User: What surface does this minibinder cover on its target, a carrier domain-containing protein from Spirochaetota?

Target sequence: MNPSEKDIEQFIIIRDIISKVTKINKDEIMINSRLYEELKVDPFYSAEIKLLIEEAFHVAINDIEVMNVANIRDIIEIVNEYLQSPDSDFD

Starting binder: PPLSEEQRERRLKRKIRVIRELRPIWIELAEELGLGEMPPEAFEEIQRRVYPMVLKILAEVAQ

Folding the sequences together gives this model.
């Protein structure tokens, strides 16, 4: 699977998680949609979305990174960092 | 030792259940305190402070 196909698959998974948690129609969720300002994700929805993303990608996203997420593109970047180097930095 | 698949799923389900039980309480409290009438920046600051508190609760529930 090439990188652009991987990013598209990741977007679809993350979008569907957000849609399921928030009840927002997935067709209204874009990669650059603002999670807090446009989609109105509250802290409890944020926590559930984080858990489901971590489960789906088998990653652990730290609290500092989550607090700075603006949109799905930011989430994809974080997930890709963990997937590209799962053990290299902290063994 | 690492968690089994069953243990990991049970912890995840427990965390999600706690989030879903707490959220209605948060919504009711926010309405009673009139937080939607605050300037948007003040409400965002409150939510930024609530979010890490939710995460701390979930870390304790997982134990």
């Amino acid at each position: 699977m090439n990188p652009s196909e991987k990013d598209i698959e990741q977007f679809i998974i993350i979008r569907d998680i957000i849609s399921k948690v928030t009840k927002i129609n997935k067709d209204e969720i874009m990669i650059n949609s603002r999670l807090y300002e446009e989609l109105k994700v509250d802290p409890f929805y944020s926590a559930e979305i984080k858990l489901l993303i971590e489960e789906a990608f088998h990653v652990a996203i730290n609290d500092i990174e989550v607090m700075n997420v603006a949109n799905i593109r930011d989430i994809i970047e974080i997930v890709n960092e963990y997937l590209q180097s799962p053990d290299s930095d902290f063994d | 030792p690492p968690l089994s698949e069953e243990q990991r799923e049970r912890r995840l389900k427990r965390k999600i259940r706690v989030i879903r039980e707490l959220r209605p309480i948060w919504i009711e409290l926010a309405e009673e305190l009139g937080l939607g009438e605050m300037p948007p920046e003040a409400f965002e600051e409150i939510q930024r402070r609530v979010y890490p508190m939710v995460l701390k609760i979930l870390a304790e529930v997982a134990q």

Model: It covers a mostly helical patch where the target's Pro43, Phe44, Ala47, Leu51, Leu52 and Met67 offer nonpolar surface, bordered by acidic Asp42, Glu48, Glu55 and Asp63. Two binder helices lie across it. All structures and binding effects here are computed predictions, not experimental findings.

User: With the starting binder as the reference, what does Leu12Arg+Arg23Tyr do?

Model: It is predicted to diminish binding sharply, leaving no reliable pose. In the reference's first helix, Leu12 rests against target Leu51 and Glu55, while Arg23 forms a salt bridge with target Asp42. Tyrosine cannot supply that charge, a plausible cost.

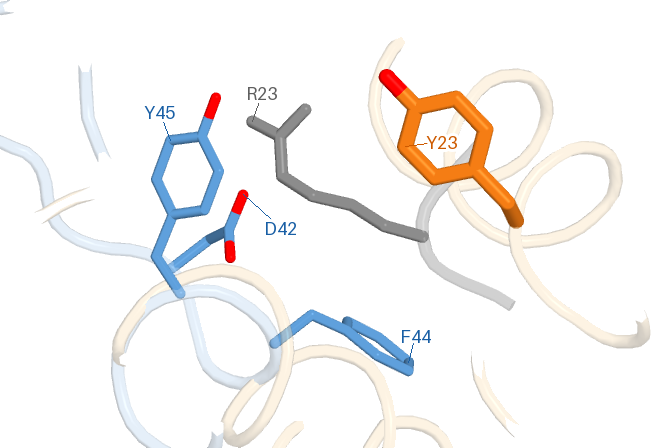
Arg23Tyr overlaid on the reference pose near target Asp42, Phe44 and Tyr45, with the old side chain gray, the new orange and target residues blue. In every panel, a dashed line is a polar contact in that particular model; some don't hold up in repeat predictions, and the text doesn't count them.

User: What about Leu22Phe+Ile27Thr+Val54Thr?

Model: Predicted binding diminishes greatly, and the binder's placement becomes uncertain. Its Leu22 and Val54 meet target Phe44 from different helices, while Ile27 only grazes target Asp42. Adding bulk on one side of the ring and polarity on the other may spoil the fit.

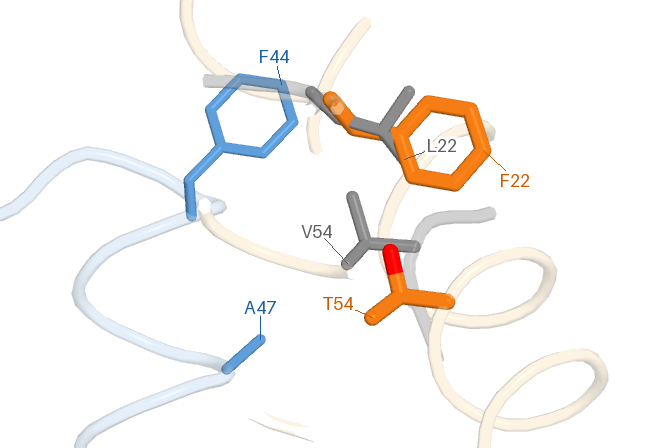
Val54Thr and Leu22Phe beside target Phe44 and Ala47.

User: And Pro40Lys+Gln47Ser+Ala62Pro, in the second helix?

Model: This variant is predicted to diminish binding. Binder Ser47 still touches target Pro43, Lys40 brushes target Glu37, and position 62 makes no lasting contact either way. The contacts explain little, though a new proline could disturb the helix.

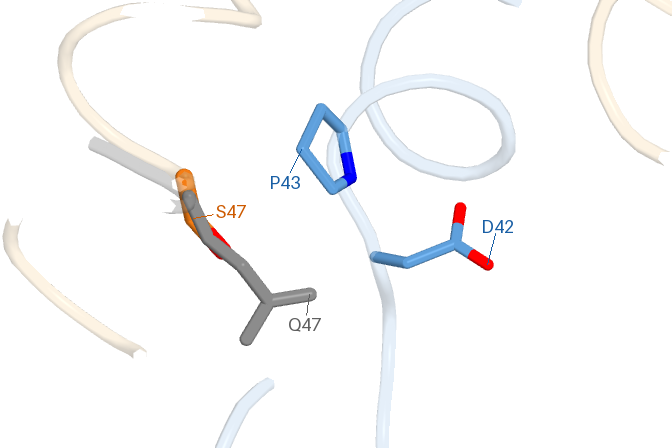
Gln47Ser near target Asp42 and Pro43.

User: How does Leu22Asn+Leu55Tyr fare?

Model: The prediction is severely diminished binding, with no dependable pose. Polar asparagine probably suits target Phe44 less than leucine does, but the larger side chain at binder position 55, beside target Asp63, could also contribute.

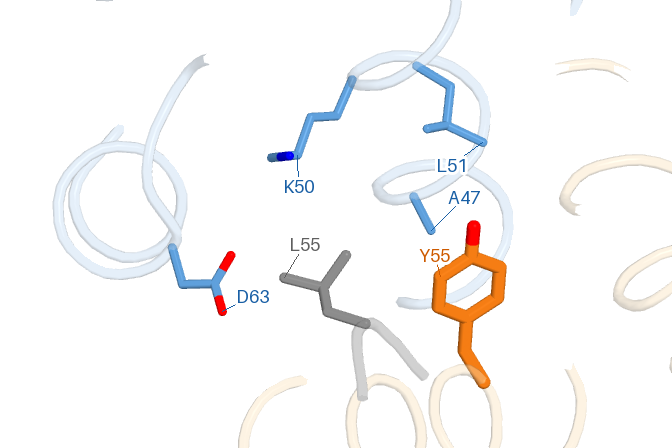
Leu55Tyr overlaid on the reference pose near target Ala47, Lys50, Leu51 and Asp63.

User: What happens with Leu12Gly+Arg20His+Leu22Phe?

Model: Binding is predicted to diminish sharply, and the complex cannot be placed reliably. Glycine removes the side chain covering target Leu51, histidine is unlikely to preserve Arg20's salt bridge with target Glu48, and the packing around target Phe44 is altered. Any of these could matter.

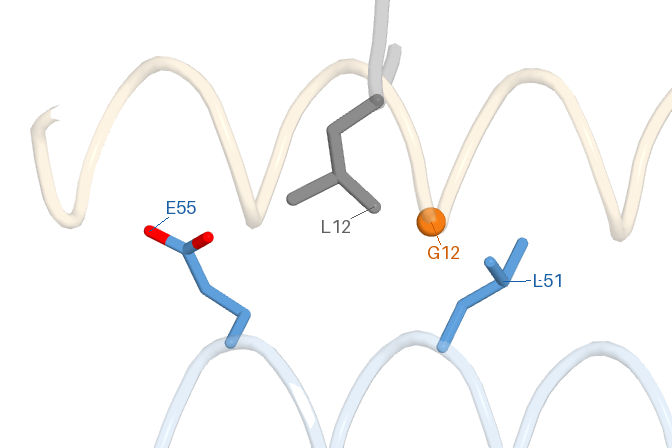
Leu12Gly overlaid on the reference pose near target Leu51 and Glu55.

User: And Ile27Val+Leu55Lys?

Model: Predicted binding is essentially unchanged. Binder Lys55 adds a salt bridge with target Asp63, while Val27 loses its faint contact and Tyr51 leaves target Pro43. Position 55 seems to tolerate charge, but the mutations are not kept.

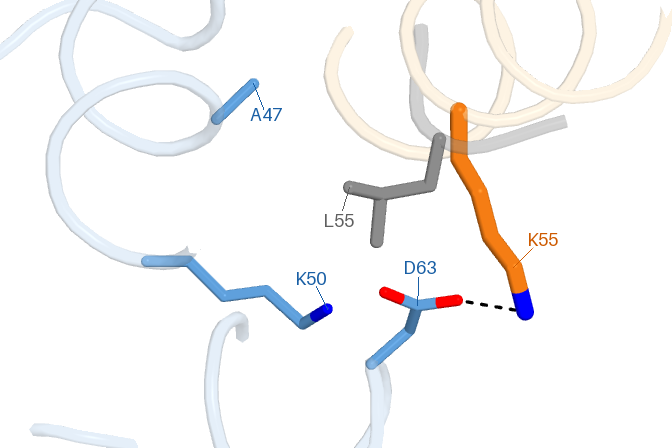
Leu55Lys near target Ala47, Lys50 and Asp63.

User: What does Arg8His+Ile16Arg+Leu55Tyr give?

Model: It is predicted to diminish binding greatly. Binder Arg16 still touches target Leu52 and pairs with Glu48, while His8 loses a marginal contact with target Glu55. Binder Tyr55 spreads onto target Ala47 and Lys50, and Tyr51 loses target Ala47 and Val66. One tyrosine may be crowding out the other.

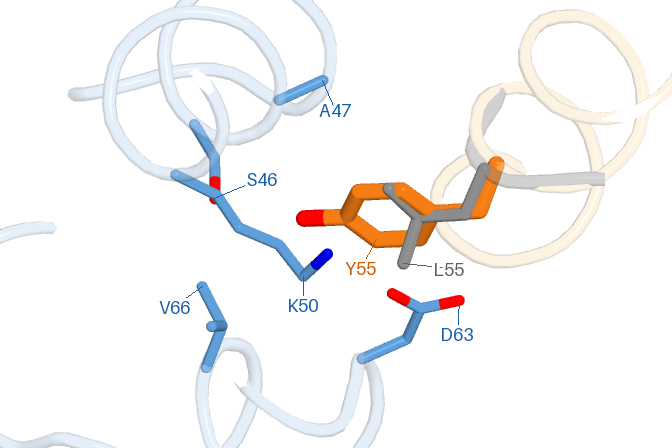
Leu55Tyr among target Ser46, Ala47, Lys50, Asp63 and Val66.

User: How about Ile19Val+Glu44Arg?

Model: This pair is predicted to boost binding and becomes the reference. Binder Glu44 sits near the similarly charged target Glu37, whereas Arg44 lies against target Tyr36. Binder Val19 keeps target Phe44 but gives up Ala47 and Glu48. Relief of repulsion is a plausible explanation, although neither mutation is tested alone.

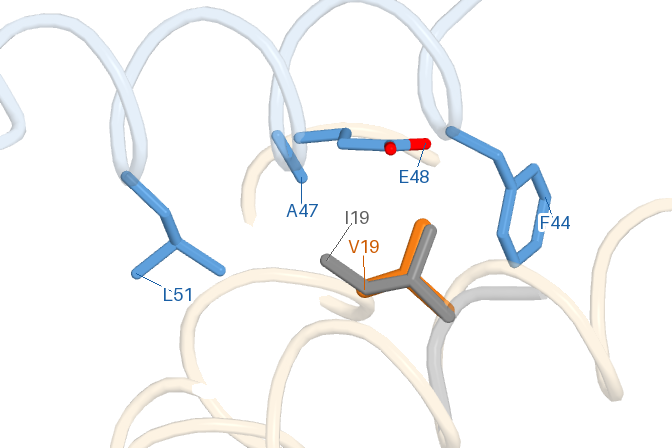
Ile19Val near target Phe44, Ala47, Glu48 and Leu51.

User: What is the effect of Leu22Val+Ile27His+Val54Trp?

Model: Sharply diminished binding is predicted, without a trustworthy pose. One of the binder's contacts with target Phe44 shrinks while another becomes much bulkier, and histidine replaces a peripheral isoleucine. The space around that ring probably demands a close match in shape.

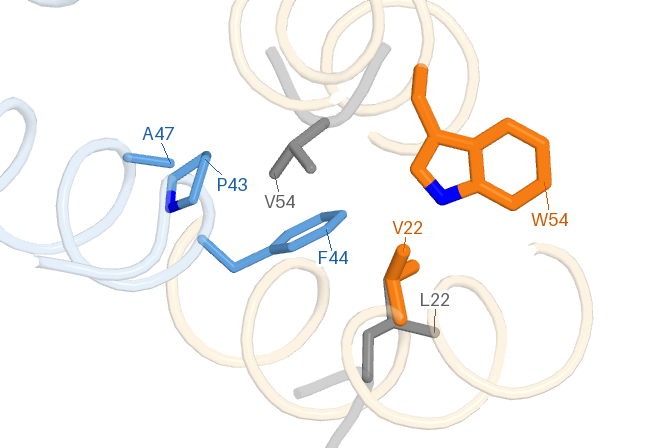
Val54Trp and Leu22Val near target Pro43, Phe44 and Ala47.

User: And Pro2Phe+Lys15Ile+Tyr51His?

Model: Predicted binding diminishes severely, and no clear pose emerges. In the reference, Pro2 skims the target's terminal Asp91, Lys15 lies on target Leu51, and Tyr51 spans target Pro43, Ser46, Ala47, Val66 and Met67. This variant cannot show which change is responsible.

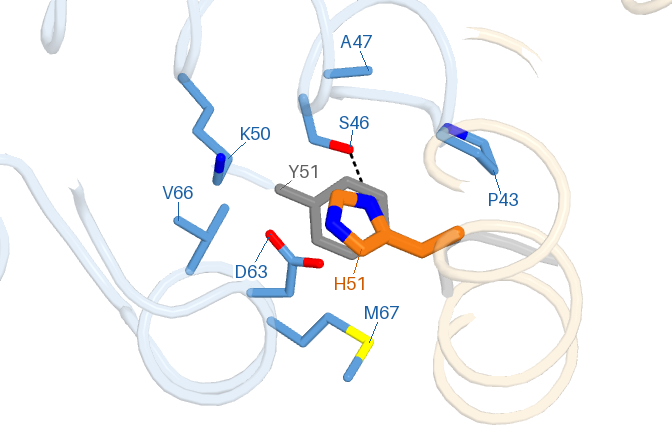
Tyr51His near target Pro43, Ser46, Ala47, Val66 and Met67.

User: What about Leu12Val+Tyr51His?

Model: Binding is predicted to stay about level. Binder His51 keeps target Pro43 and Met67, reaches Tyr36 and hydrogen-bonds to Ser46. Binder Val12 loses target Leu51, which Ile16 picks up. Histidine is therefore tolerable here, suggesting that the previous loss involves Pro2Phe or Lys15Ile. The reference stays.

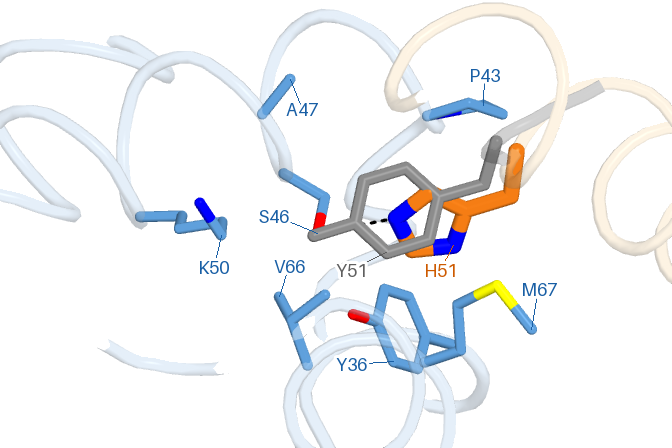
Tyr51His beside target Tyr36, Pro43, Ser46 and Met67.

User: How does Val19Ile+Arg44Glu+Tyr51Phe compare?

Model: It leaves predicted binding much the same and is not adopted. Binder Ile19 regains target Ala47 and Glu48, Glu44 again approaches target Glu37, and Phe51 retains tyrosine's contacts. The ring appears to matter more than its hydroxyl here, and glutamate at position 44 is not necessarily costly.

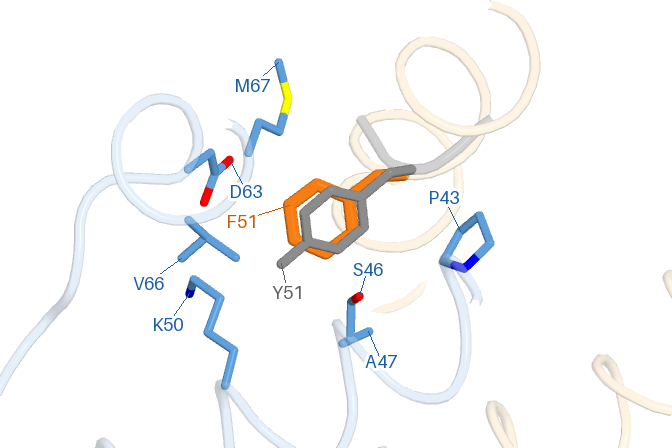
Tyr51Phe near target Pro43, Ser46, Ala47, Val66 and Met67.

User: And Leu12Ile+Gln47Phe?

Model: Together they are predicted to diminish binding. Binder Ile12 keeps leucine's partners, and Phe47 extends beyond target Pro43 to Tyr36, Asp42, Ser46 and Met67. Broader contact does not explain the decline, though a nonpolar ring beside an aspartate may be unfavorable.

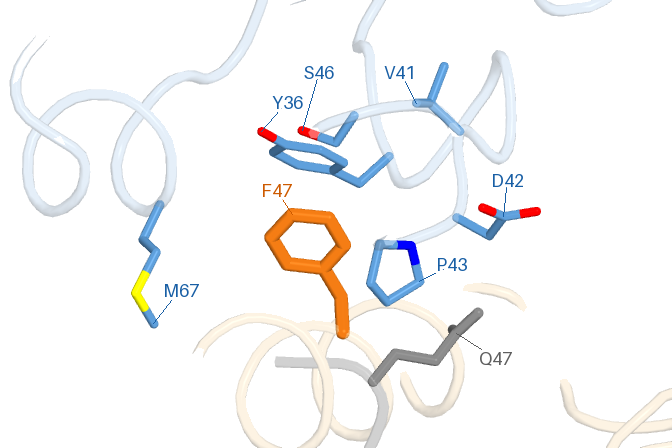
Gln47Phe among target Tyr36, Asp42, Pro43, Ser46 and Met67.

User: What does Val19Ile+Val54Ile+Leu55Gln do?

Model: A boost in binding is predicted, making this the reference, with Arg44 retained. Binder Ile19 recovers target Ala47 and Glu48, and Ile54 reaches target Pro43 as well as Phe44. Binder Gln55 stays against target Asp63, which now accepts a hydrogen bond from binder Tyr51. Slightly fuller nonpolar packing and a polar neighbor for the aspartate may work together.

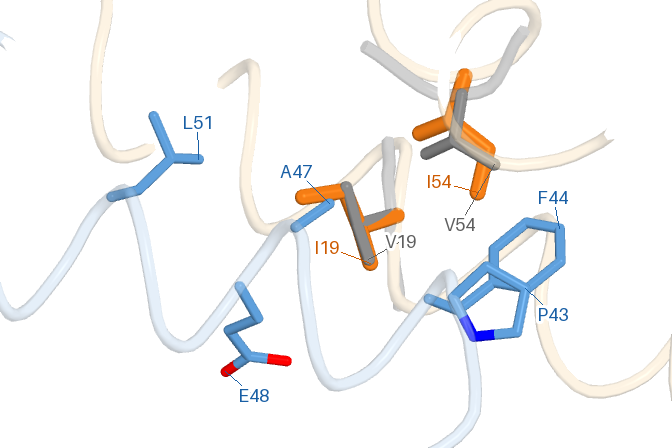
Val19Ile and Val54Ile near target Pro43, Phe44, Ala47 and Glu48.

User: How about Arg8Glu+Leu12Arg+Val50Thr?

Model: This combination is predicted to diminish binding. Binder Arg12 gains a salt bridge with target Glu55, but Glu8 puts negative charge in that acidic neighborhood. Binder Thr50 keeps target Pro43 while losing valine's contact with Phe44. These changes may outweigh the new bridge.

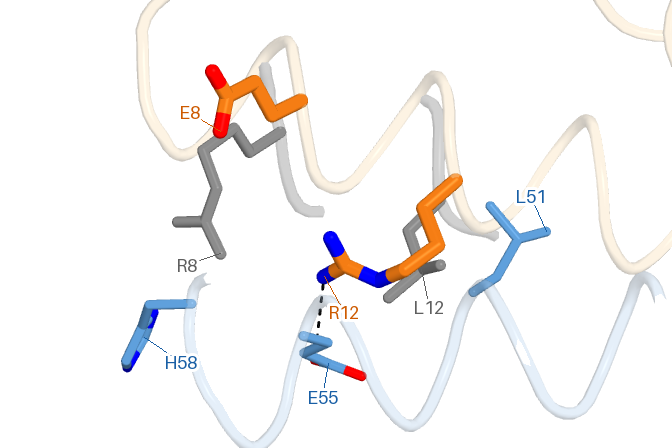
Leu12Arg and Arg8Glu near target Leu51, Glu55 and His58.

User: And Arg8Tyr+Leu12Ile+Phe43Asn?

Model: Predicted binding diminishes. Binder Tyr8 and Ile12 make only glancing contacts around target Glu55. Binder Asn43 hydrogen-bonds to the backbone of target Tyr36, and Arg44 pairs with target Glu37. However, binder Val50 leaves target Phe44 and Tyr51 leaves target Pro43, so gains at the edge may come at the center's expense.

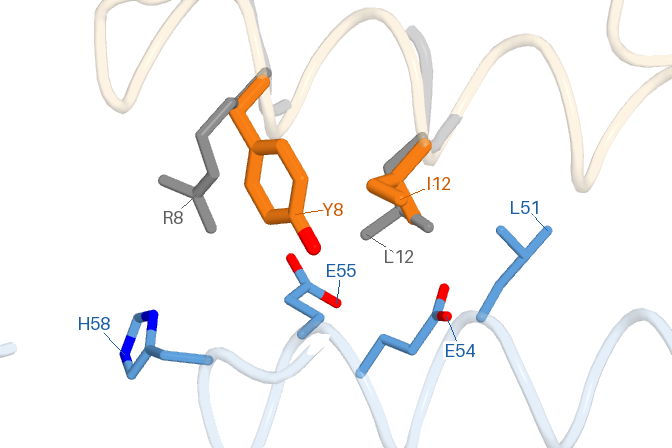
Leu12Ile and Arg8Tyr near target Leu51, Glu54, Glu55 and His58.

User: What happens with Leu12Met+Trp26Met+Gln55Met?

Model: These mutations are predicted to diminish binding. Each methionine keeps its predecessor's partners, and Met55 adds target Ala47. Yet binder Val50 again loses target Phe44, and Tyr51 loses target Pro43. Flexible methionine may also cover Phe44 less well than tryptophan's broad ring.

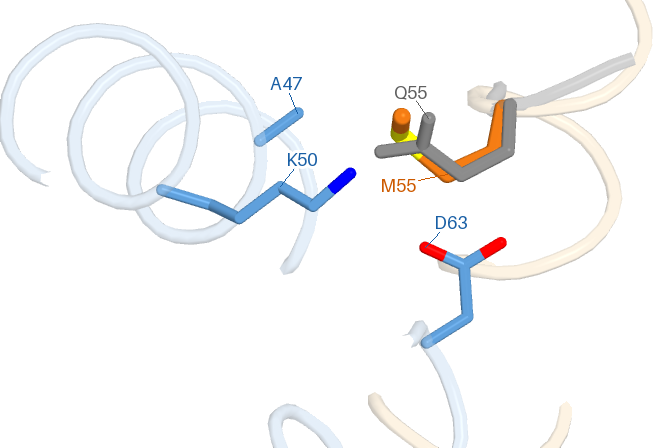
Gln55Met near target Ala47, Lys50 and Asp63.

User: Which design is best overall?

Model: The best predicted binder carries Glu44Arg+Val54Ile+Leu55Gln relative to the start, and its interface is modelled with confidence.

Final sequence: PPLSEEQRERRLKRKIRVIRELRPIWIELAEELGLGEMPPEAFREIQRRVYPMIQKILAEVAQ

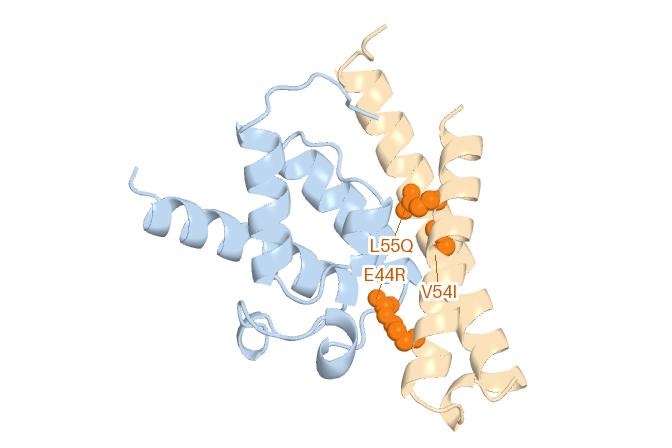
The final complex, with the target pale blue, the binder pale orange and side chains that differ from the start as orange spheres.

User: What does this target want from a binder?

Model: The predictions favor a snug nonpolar enclosure for target Phe44 and Pro43, built from binder Ile19, Leu22, Trp26, Val50 and Ile54. They favor a ring at binder position 51, toward target Met67, and Leu12, Lys15 and Ile16 over target Leu51 and Leu52. Around the edge, binder Arg20 and Arg23 pair with target Glu48 and Asp42, Arg44 meets target Tyr36, and polar Gln55 suits target Asp63.

Because the mutations come in groups, the cautions are inferences: avoid replacing Leu22, placing tryptophan or threonine at binder position 54 or tyrosine at 55, and trading central packing for extra contacts at the rim.